This target is a lipoate--protein ligase from the Asgard group, and the sequence may cover only one domain of it.

Target sequence: MKKGEYKIPGGKLVRIEVETKGQKLEAIEITGDFFLHPESSLEQIELQLIGTPLGVKDLERKIKDVLKQFQAQLLGVNPRQLAECIMSTVQGK

Starting nanobody, with residues numbered sequentially along the chain: QVQLVESGGGLVQAGGSLRLSCAASGFTSNNYDAYWYRQAPGKEREWVAAIDDNGSYTRYADSVKGRFTISRDNAKNTVYLQMNSLKPEDTAVYYCNVDYTIPDGDTLDYWGQGTQVTVSA

Modelled complex:
């Protein structure tokens, strides 16, 4: 499992653990000191990201979809930044 | 200023159809994702459908898949929800929601006032 830790400029700390199979996300854990409510949205983001093609745009879209489905509030990181953190972790950066 | 105005609601018998419109004004571009939500009496508001800025990506709640279609006309800055095979459980106030994306990836969130849909048995 690959791991990464990122300090968002003007934001919060994000930690990513990922496993990939082919060009798709196989497993993911997202942690950090950002705000997300309802908190159950995080598990849904992790769950719905599984199988997503590895690209910033695809990952960002999926994250936004979950936030809208749960009418969730995310502060300290935005969906694009989170997708970029995931891709950086996949790429070993 | 920015406004979202929903229209097309009304009373319809079960099995019937309605087309909702969401006219967006005050935006200088089509660079926004659009959503429909609904809220039935005594229930929490729920997400119904989504469409991206160019119309190529759509998603639906399981309860409406195959019956509802979201679309948009960017020349008119209008988002549509075609509702077919309506059921009494579709009775709700329907809300248009728009996320306007700014360059840093954050969004500006806008809501309409809603339009009533009532489906009688």
């Amino acid at each position: 499992m690959k791991k990464g830790e990122y300090k968002i400029p003007g934001g919060k700390l994000v930690r990513i653990e990922v496993e990939t199979k082919g060009q798709k996300l196989e497993a993911i854990e997202i942690t950090g000191d950002f705000f997300l409510h309802p908190e159950s949205s995080l598990e849904q983001i992790e769950l719905q990201l599984i199988g997503t093609p590895l690209g910033v745009k695809d990952l960002e879209r999926k994250i936004k979809d979950v936030l809208k489905q749960f009418q969730a509030q995310l502060l300290g990181v935005n969906p694009r930044q989170l997708a970029e953190c995931i891709m950086s972790t996949v790429q070993g950066k | 200023q920015v406004q979202l105005v929903e229209s097309g609601g009304g009373l319809v018998q079960a099995g019937g159809s309605l087309r909702l419109s969401c006219a967006a004004s005050g935006f200088t571009s089509n660079n926004y994702d659009a959503y429909w939500y609904r809220q039935a009496p005594g229930k929490e508001r729920e997400w119904v459908a989504a469409i991206d800025d160019n119309g190529s990506y759509t998603r639906y709640a399981d309860s409406v898949k195959g019956r509802f279609t979201i679309s948009r006309d960017n020349a008119k800055n209008t988002v549509y929800l075609q509702m077919n095979s309506l059921k009494p459980e579709d009775t709700a106030v329907y809300y248009c929601n728009v996320d306007y994306t700014i360059p840093d990836g954050d969004t500006l969130d806008y809501w309409g006032q809603g339009t009533q849909v009532t489906v009688s048995a």

Every complex here is a computer model, and every verdict on binding is a prediction from such models, not a measurement.

The first design carries R59K, in CDR2 of the nanobody. In the parent sequence, R59 forms a salt bridge with the target's D65, while its positive charge also lies near the target's K62. The mutation swaps one positively charged side chain for another. R59K is a better predicted binder, and it becomes the new parent sequence. K59 keeps both the salt bridge with D65 and the uneasy closeness to K62. Elsewhere, the binder's D52 loses its salt bridge with the target's R61, and D99 no longer packs against K68. The retained charge fits the acidic partner, but the contacts do not explain the gain.

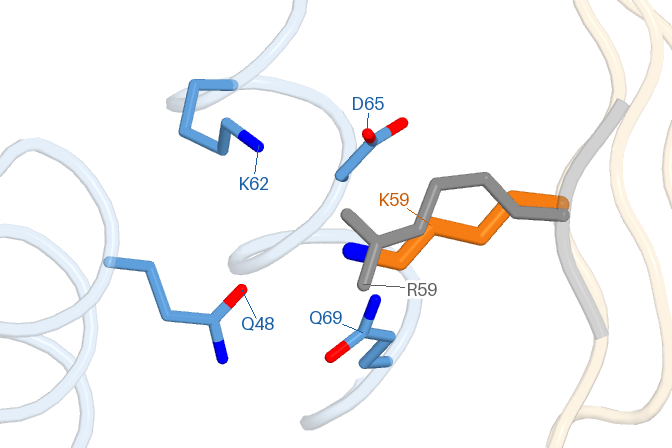
Close-up of R59K, with the old side chain in gray, the new one in orange and the target's Q48, K62, D65 and Q69 in blue. The close-ups each come from a single predicted structure, whose polar contacts are dashed; only those that persist from model to model count as bonds in the text.

The next design adds D52Q, also in CDR2. In the current parent sequence, D52 makes only a marginal contact with the target's R61. Glutamine is polar but carries no charge. Predicted affinity falls sharply, and R59K alone remains the parent sequence. The model no longer settles on a trustworthy placement of the binder, so no new contacts can be read. Losing a negative charge near an arginine probably hurts, although so slight a contact does not account for so large a drop.

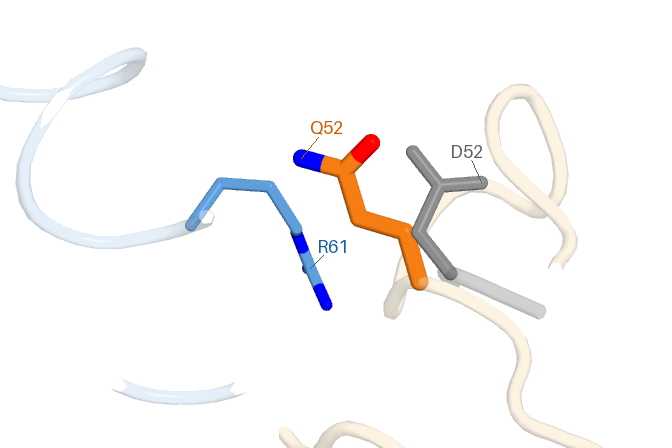
Close-up of D52Q near the target's R61.

Now to CDR1, with D33T. D33 forms salt bridges with two basic target residues, R61 and K64. Threonine keeps some polarity but has no charge. The result is a far poorer predicted binder, so the mutation is dropped. The modeled complex becomes uncertain, leaving no contacts to assign to T33. A neutral side chain cannot form the salt bridges that D33 made, which is the likely reason for the fall.

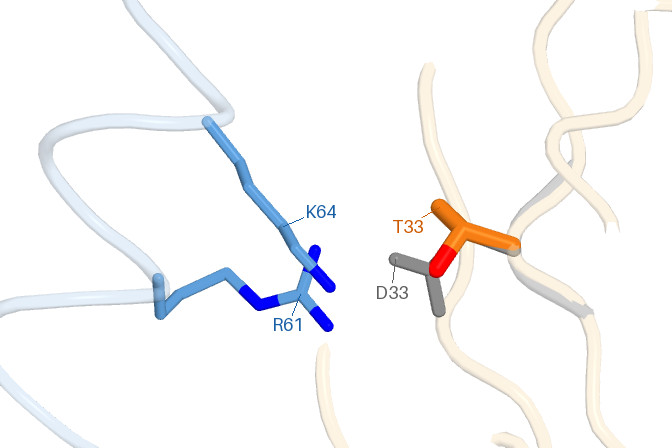
Close-up of D33T, laid onto the earlier design's pose, with the target's R61 and K64.

D52S returns to CDR2 and to the aspartate that lightly touches the target's R61. Serine is smaller than aspartate, and neutral. Again predicted affinity drops a long way, and the parent sequence stays as it is. The binder has no reliable modeled position from which to read a contact for S52. The lost negative charge is again a plausible cause, with the same caution about how little D52 visibly touches.

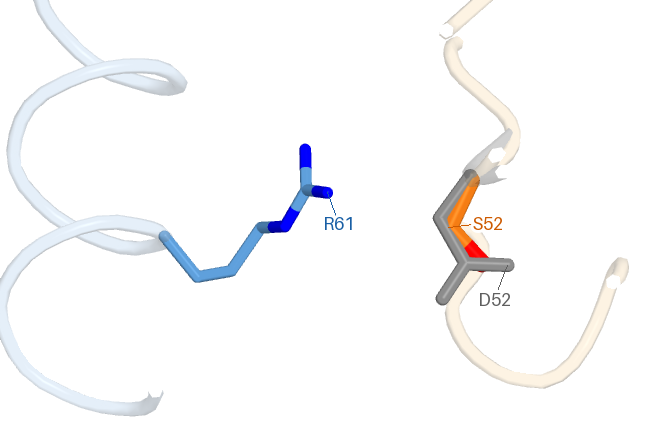
Close-up of D52S, laid onto the earlier design's pose, with the target's R61.

Y57Q changes another CDR2 residue. The tyrosine packs against the target's R61 and D65 and also hydrogen-bonds to D65. Glutamine can still hydrogen-bond, but it has no aromatic ring. This design is a much poorer predicted binder and is not carried forward. Its placement on the target is too uncertain to show what Q57 might touch. The likely loss is the ring's packing surface, which a polar amide does not replace.

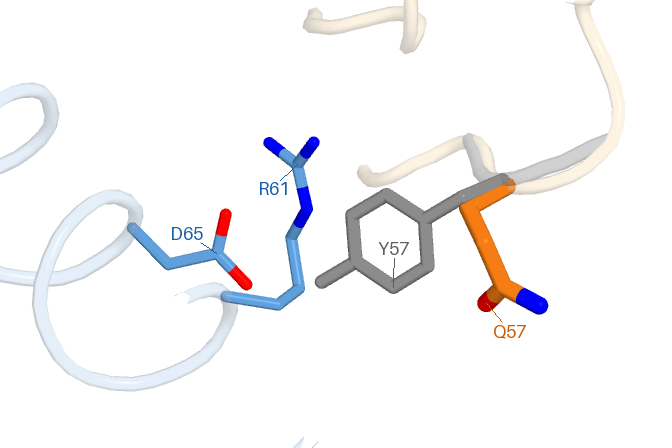
Close-up of Y57Q, laid onto the earlier design's pose, with the target's R61 and D65.

With D52G, the CDR2 aspartate beside the target's R61 gives way to glycine, which has no side chain beyond a hydrogen. Predicted affinity falls by a large margin, so D52 stays in the parent sequence. Confidence in the modeled complex is lost, and with it any view of new contacts. Glycine removes the acid's charge along with its bulk, so this design cannot separate the two effects.

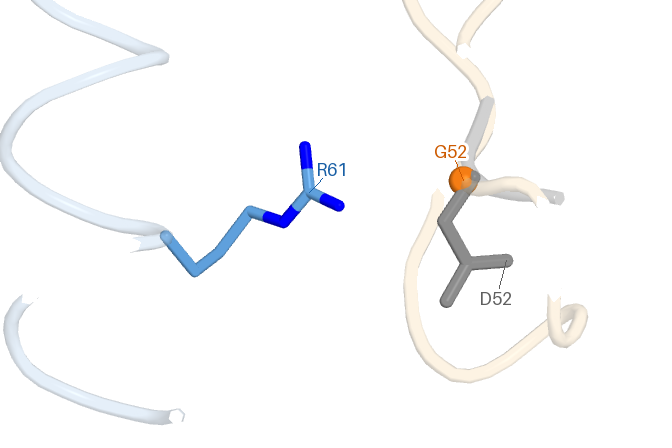
Close-up of D52G, laid onto the earlier design's pose, with the target's R61.

D33N is a finer test in CDR1. D33 bridges to the target's R61 and K64, and asparagine is close to aspartate in size while lacking its charge. The outcome is a far poorer predicted binder, and the parent sequence is unchanged. No dependable arrangement of the two chains emerges, so N33 has no contacts to report. Because size is nearly preserved, the missing negative charge is the most likely culprit.

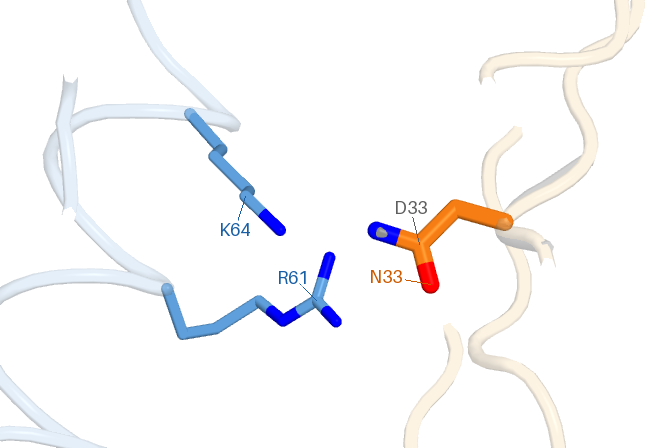
Close-up of D33N, laid onto the earlier design's pose, with the target's R61 and K64.

N97D moves to CDR3 and makes the opposite change, turning a neutral amide into an acid. In the parent sequence, N97 hydrogen-bonds to the target's K68. The design proves a poorer predicted binder, though the fall is smaller than those at D33 or D52, and N97 is kept. Here the complex is still modeled clearly, and D97 forms a salt bridge with K68. On paper that looks like an upgrade, so the contacts do not explain the loss. One possibility is that K68, already paired with the binder's D99 and D109, gains little from a third acid.

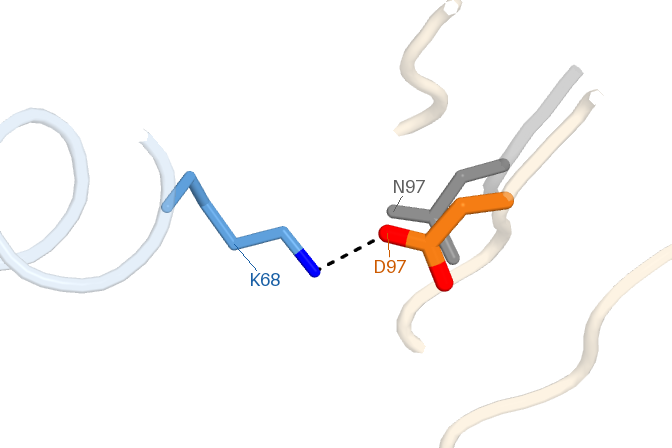
Close-up of N97D with the target's K68.

D52L places a greasy side chain in CDR2 where the aspartate lightly touches the target's R61. Leucine is larger than serine or glycine, but nonpolar. Predicted affinity again falls far below that of the parent sequence, which does not change. The model gives no firm placement, and therefore no contacts for L52. A nonpolar side chain offers an arginine no opposite charge, which may be why added bulk does not help.

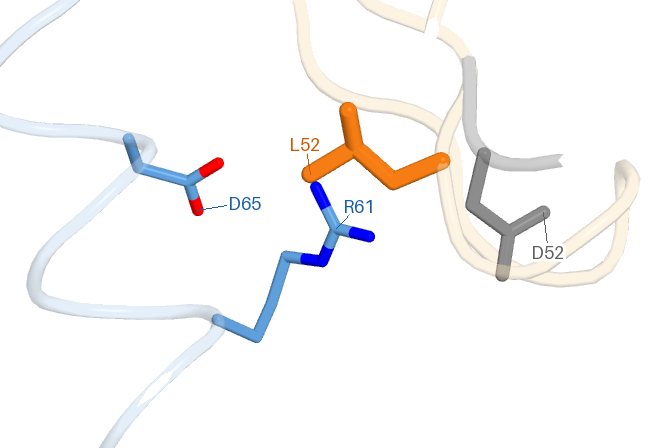
Close-up of D52L, laid onto the earlier design's pose, with the target's R61 and D65.

In CDR1, Y35D replaces an aromatic residue with an acid. Y35 packs against the target's K68, and aspartate could in principle offer that lysine a charge instead. The design turns out to be a far poorer predicted binder, and Y35 is retained. The interface can no longer be modeled with confidence, so no bridge from D35 to K68 can be claimed. The likely reason is the loss of the large aromatic surface, which a small acid does not supply.

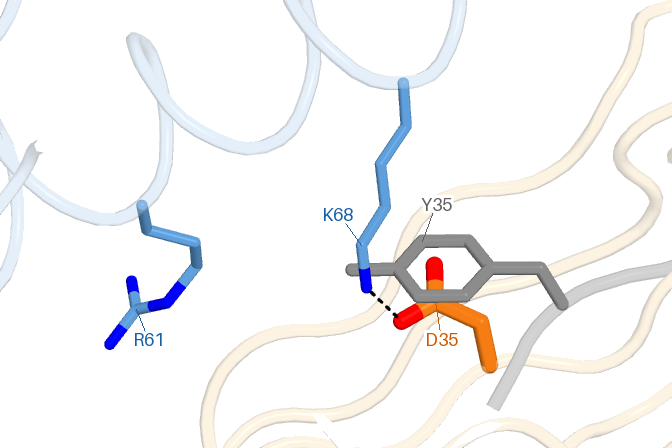
Close-up of Y35D with the target's R61 and K68.

D33G strips the CDR1 acid down to glycine. The side chain being removed is the one that bridges to the target's R61 and K64. Predicted affinity falls steeply, and the mutation is set aside. The modeled position of the binder is unreliable, and glycine has no side chain with which to replace the lost bridges. That fits the view that this spot needs a negative charge.

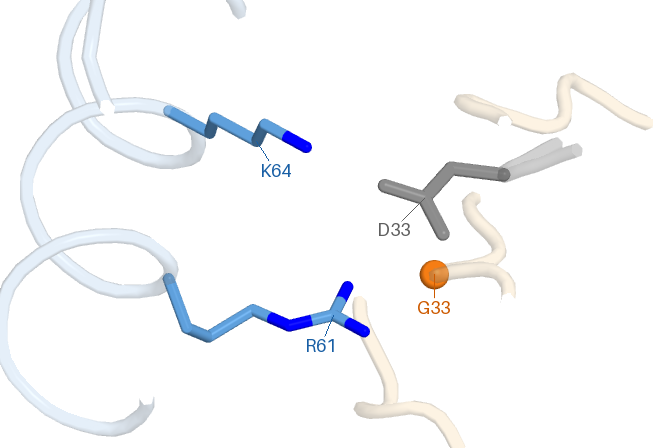
Close-up of D33G with the target's R61 and K64.

Y35N tests a neutral polar side chain at the CDR1 position that packs against the target's K68. Asparagine is smaller than tyrosine and not aromatic. This, too, is a much poorer predicted binder, and the parent sequence keeps its tyrosine. No confident view of N35 at the interface is available. Since asparagine adds no charge, the shared feature of Y35N and Y35D is the missing ring, the likelier explanation for both.

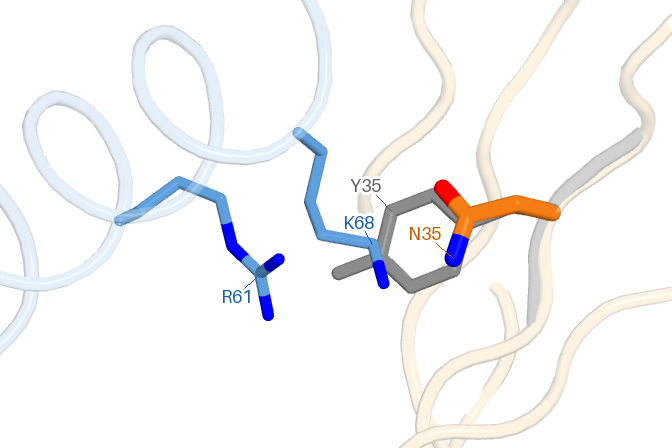
Close-up of Y35N, laid onto the earlier design's pose, with the target's R61 and K68.

D99E, in CDR3, keeps the charge and lengthens the side chain. D99 forms a salt bridge with the target's K68. The longer acid gives a poorer predicted binder, so D99 stays. E99 keeps the salt bridge and also packs against K68, while the binder's T101 gains a hydrogen bond to K64. Against this, K59 loses its salt bridge with the target's D65. That loss may outweigh the local gains, perhaps because the longer side chain shifts the fit.

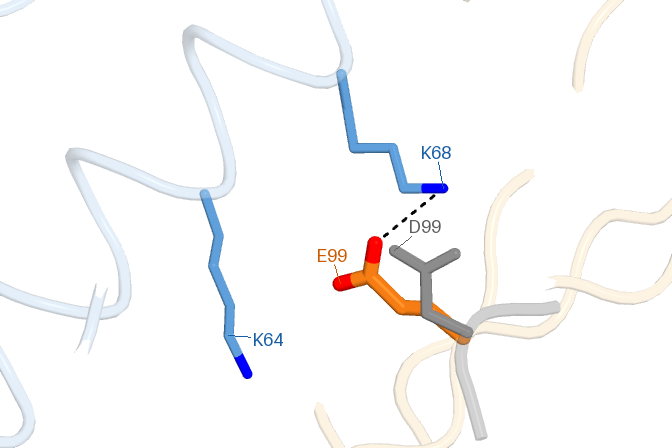
Close-up of D99E with the target's K64 and K68.

I102L exchanges two nonpolar CDR3 residues of similar size. I102 has no steady contact with the target. The design is a better predicted binder, and the parent sequence now carries R59K+I102L. L102 grazes the target's R80, and the backbone of the neighboring P103 gains a hydrogen bond to that same arginine. The altered side-chain shape may favor this loop arrangement, but such a light touch is weak evidence.

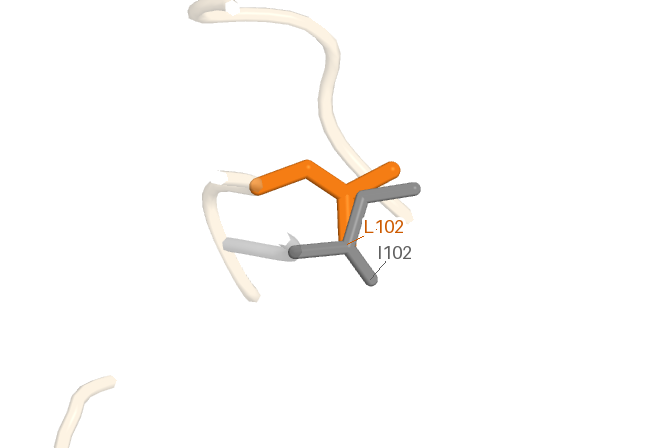
Close-up of I102L, with no target residue near enough to be drawn.

D109S, also in CDR3, takes away an acid that forms a salt bridge with the target's K68. Serine is smaller and neutral. Predicted affinity rises, and D109S joins R59K+I102L in the parent sequence. S109 only skims K68, so a visible contact has been lost, not gained. A likely reading is that D99 already serves this lysine, making a second acid dispensable; the contacts do not show where the gain comes from.

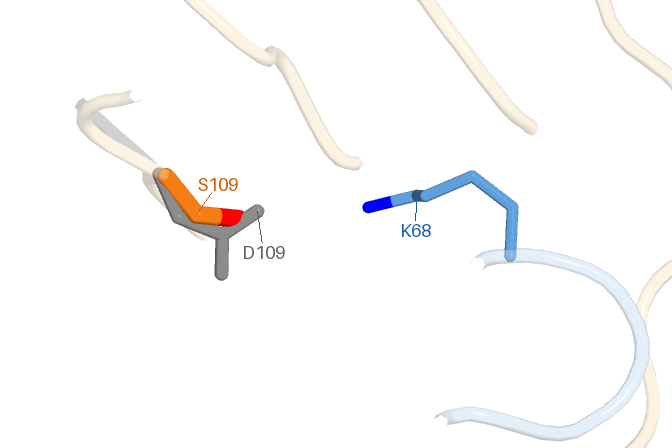
Close-up of D109S with the target's K68.

D33S revisits CDR1 in this updated parent sequence, where D33 still bridges to the target's R61 and K64. Serine is small and polar, without a charge. The design is a far poorer predicted binder, and the mutation is rejected. The modeled complex loses its confident placement, so S33 shows no usable contacts. As with threonine, asparagine and glycine, the missing negative charge is the simplest explanation.

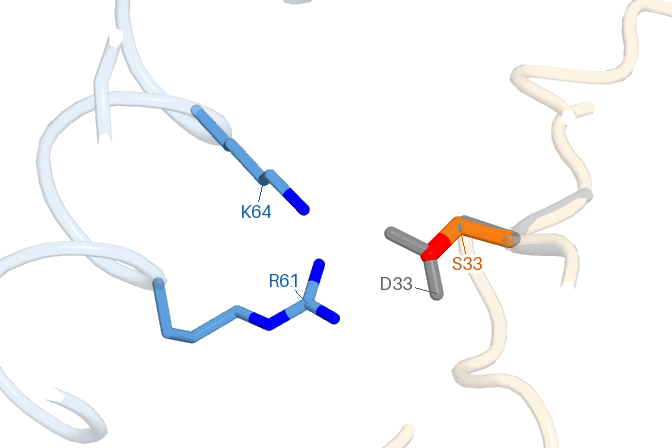
Close-up of D33S, laid onto the earlier design's pose, with the target's R61 and K64.

The best design overall is therefore R59K+I102L+D109S, a far better predicted binder than the starting nanobody.

Final nanobody sequence: QVQLVESGGGLVQAGGSLRLSCAASGFTSNNYDAYWYRQAPGKEREWVAAIDDNGSYTKYADSVKGRFTISRDNAKNTVYLQMNSLKPEDTAVYYCNVDYTLPDGDTLSYWGQGTQVTVSA

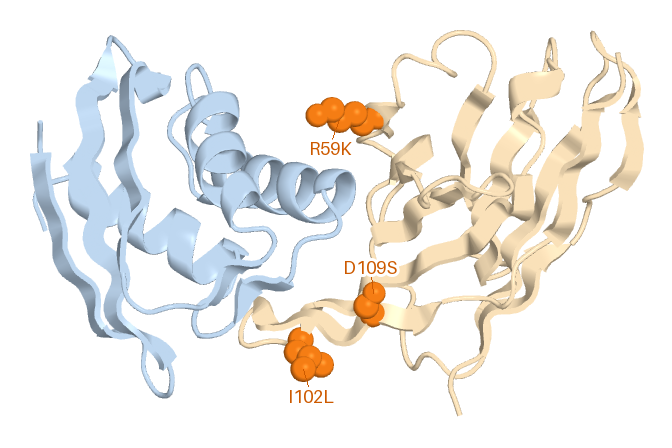
The whole final complex, with the target in pale blue, the binder in pale orange and the side chains that differ from the start shown as orange spheres.

What does this target want from a binder? Its site is rich in basic residues, and the predictions favor meeting them with a few well-placed acids. Position 33 needs aspartate facing R61 and K64: all four neutral replacements fail badly. Position 52 also favors aspartate over every neutral side chain tried, though its slight contact leaves the reason open. Positions 35 and 57 favor tyrosine, whose ring packs against K68 in the first case and against R61 and D65 in the second; only glutamine was tried at 57.

Around K68, more acid is not better. The predictions favor the short aspartate at 99, neutral asparagine at 97 and serine at 109. Lysine at 59 suits D65, and leucine at 102 is preferred to isoleucine, for reasons the contacts leave unclear. Y37, R45, W47, P103, D104 and D106 also contact the target in the final model, but none was varied, so their importance is untested. The things to avoid are removing the acids at 33 or 52, trading the tyrosines for small or polar side chains, and judging a mutation by its salt bridges alone.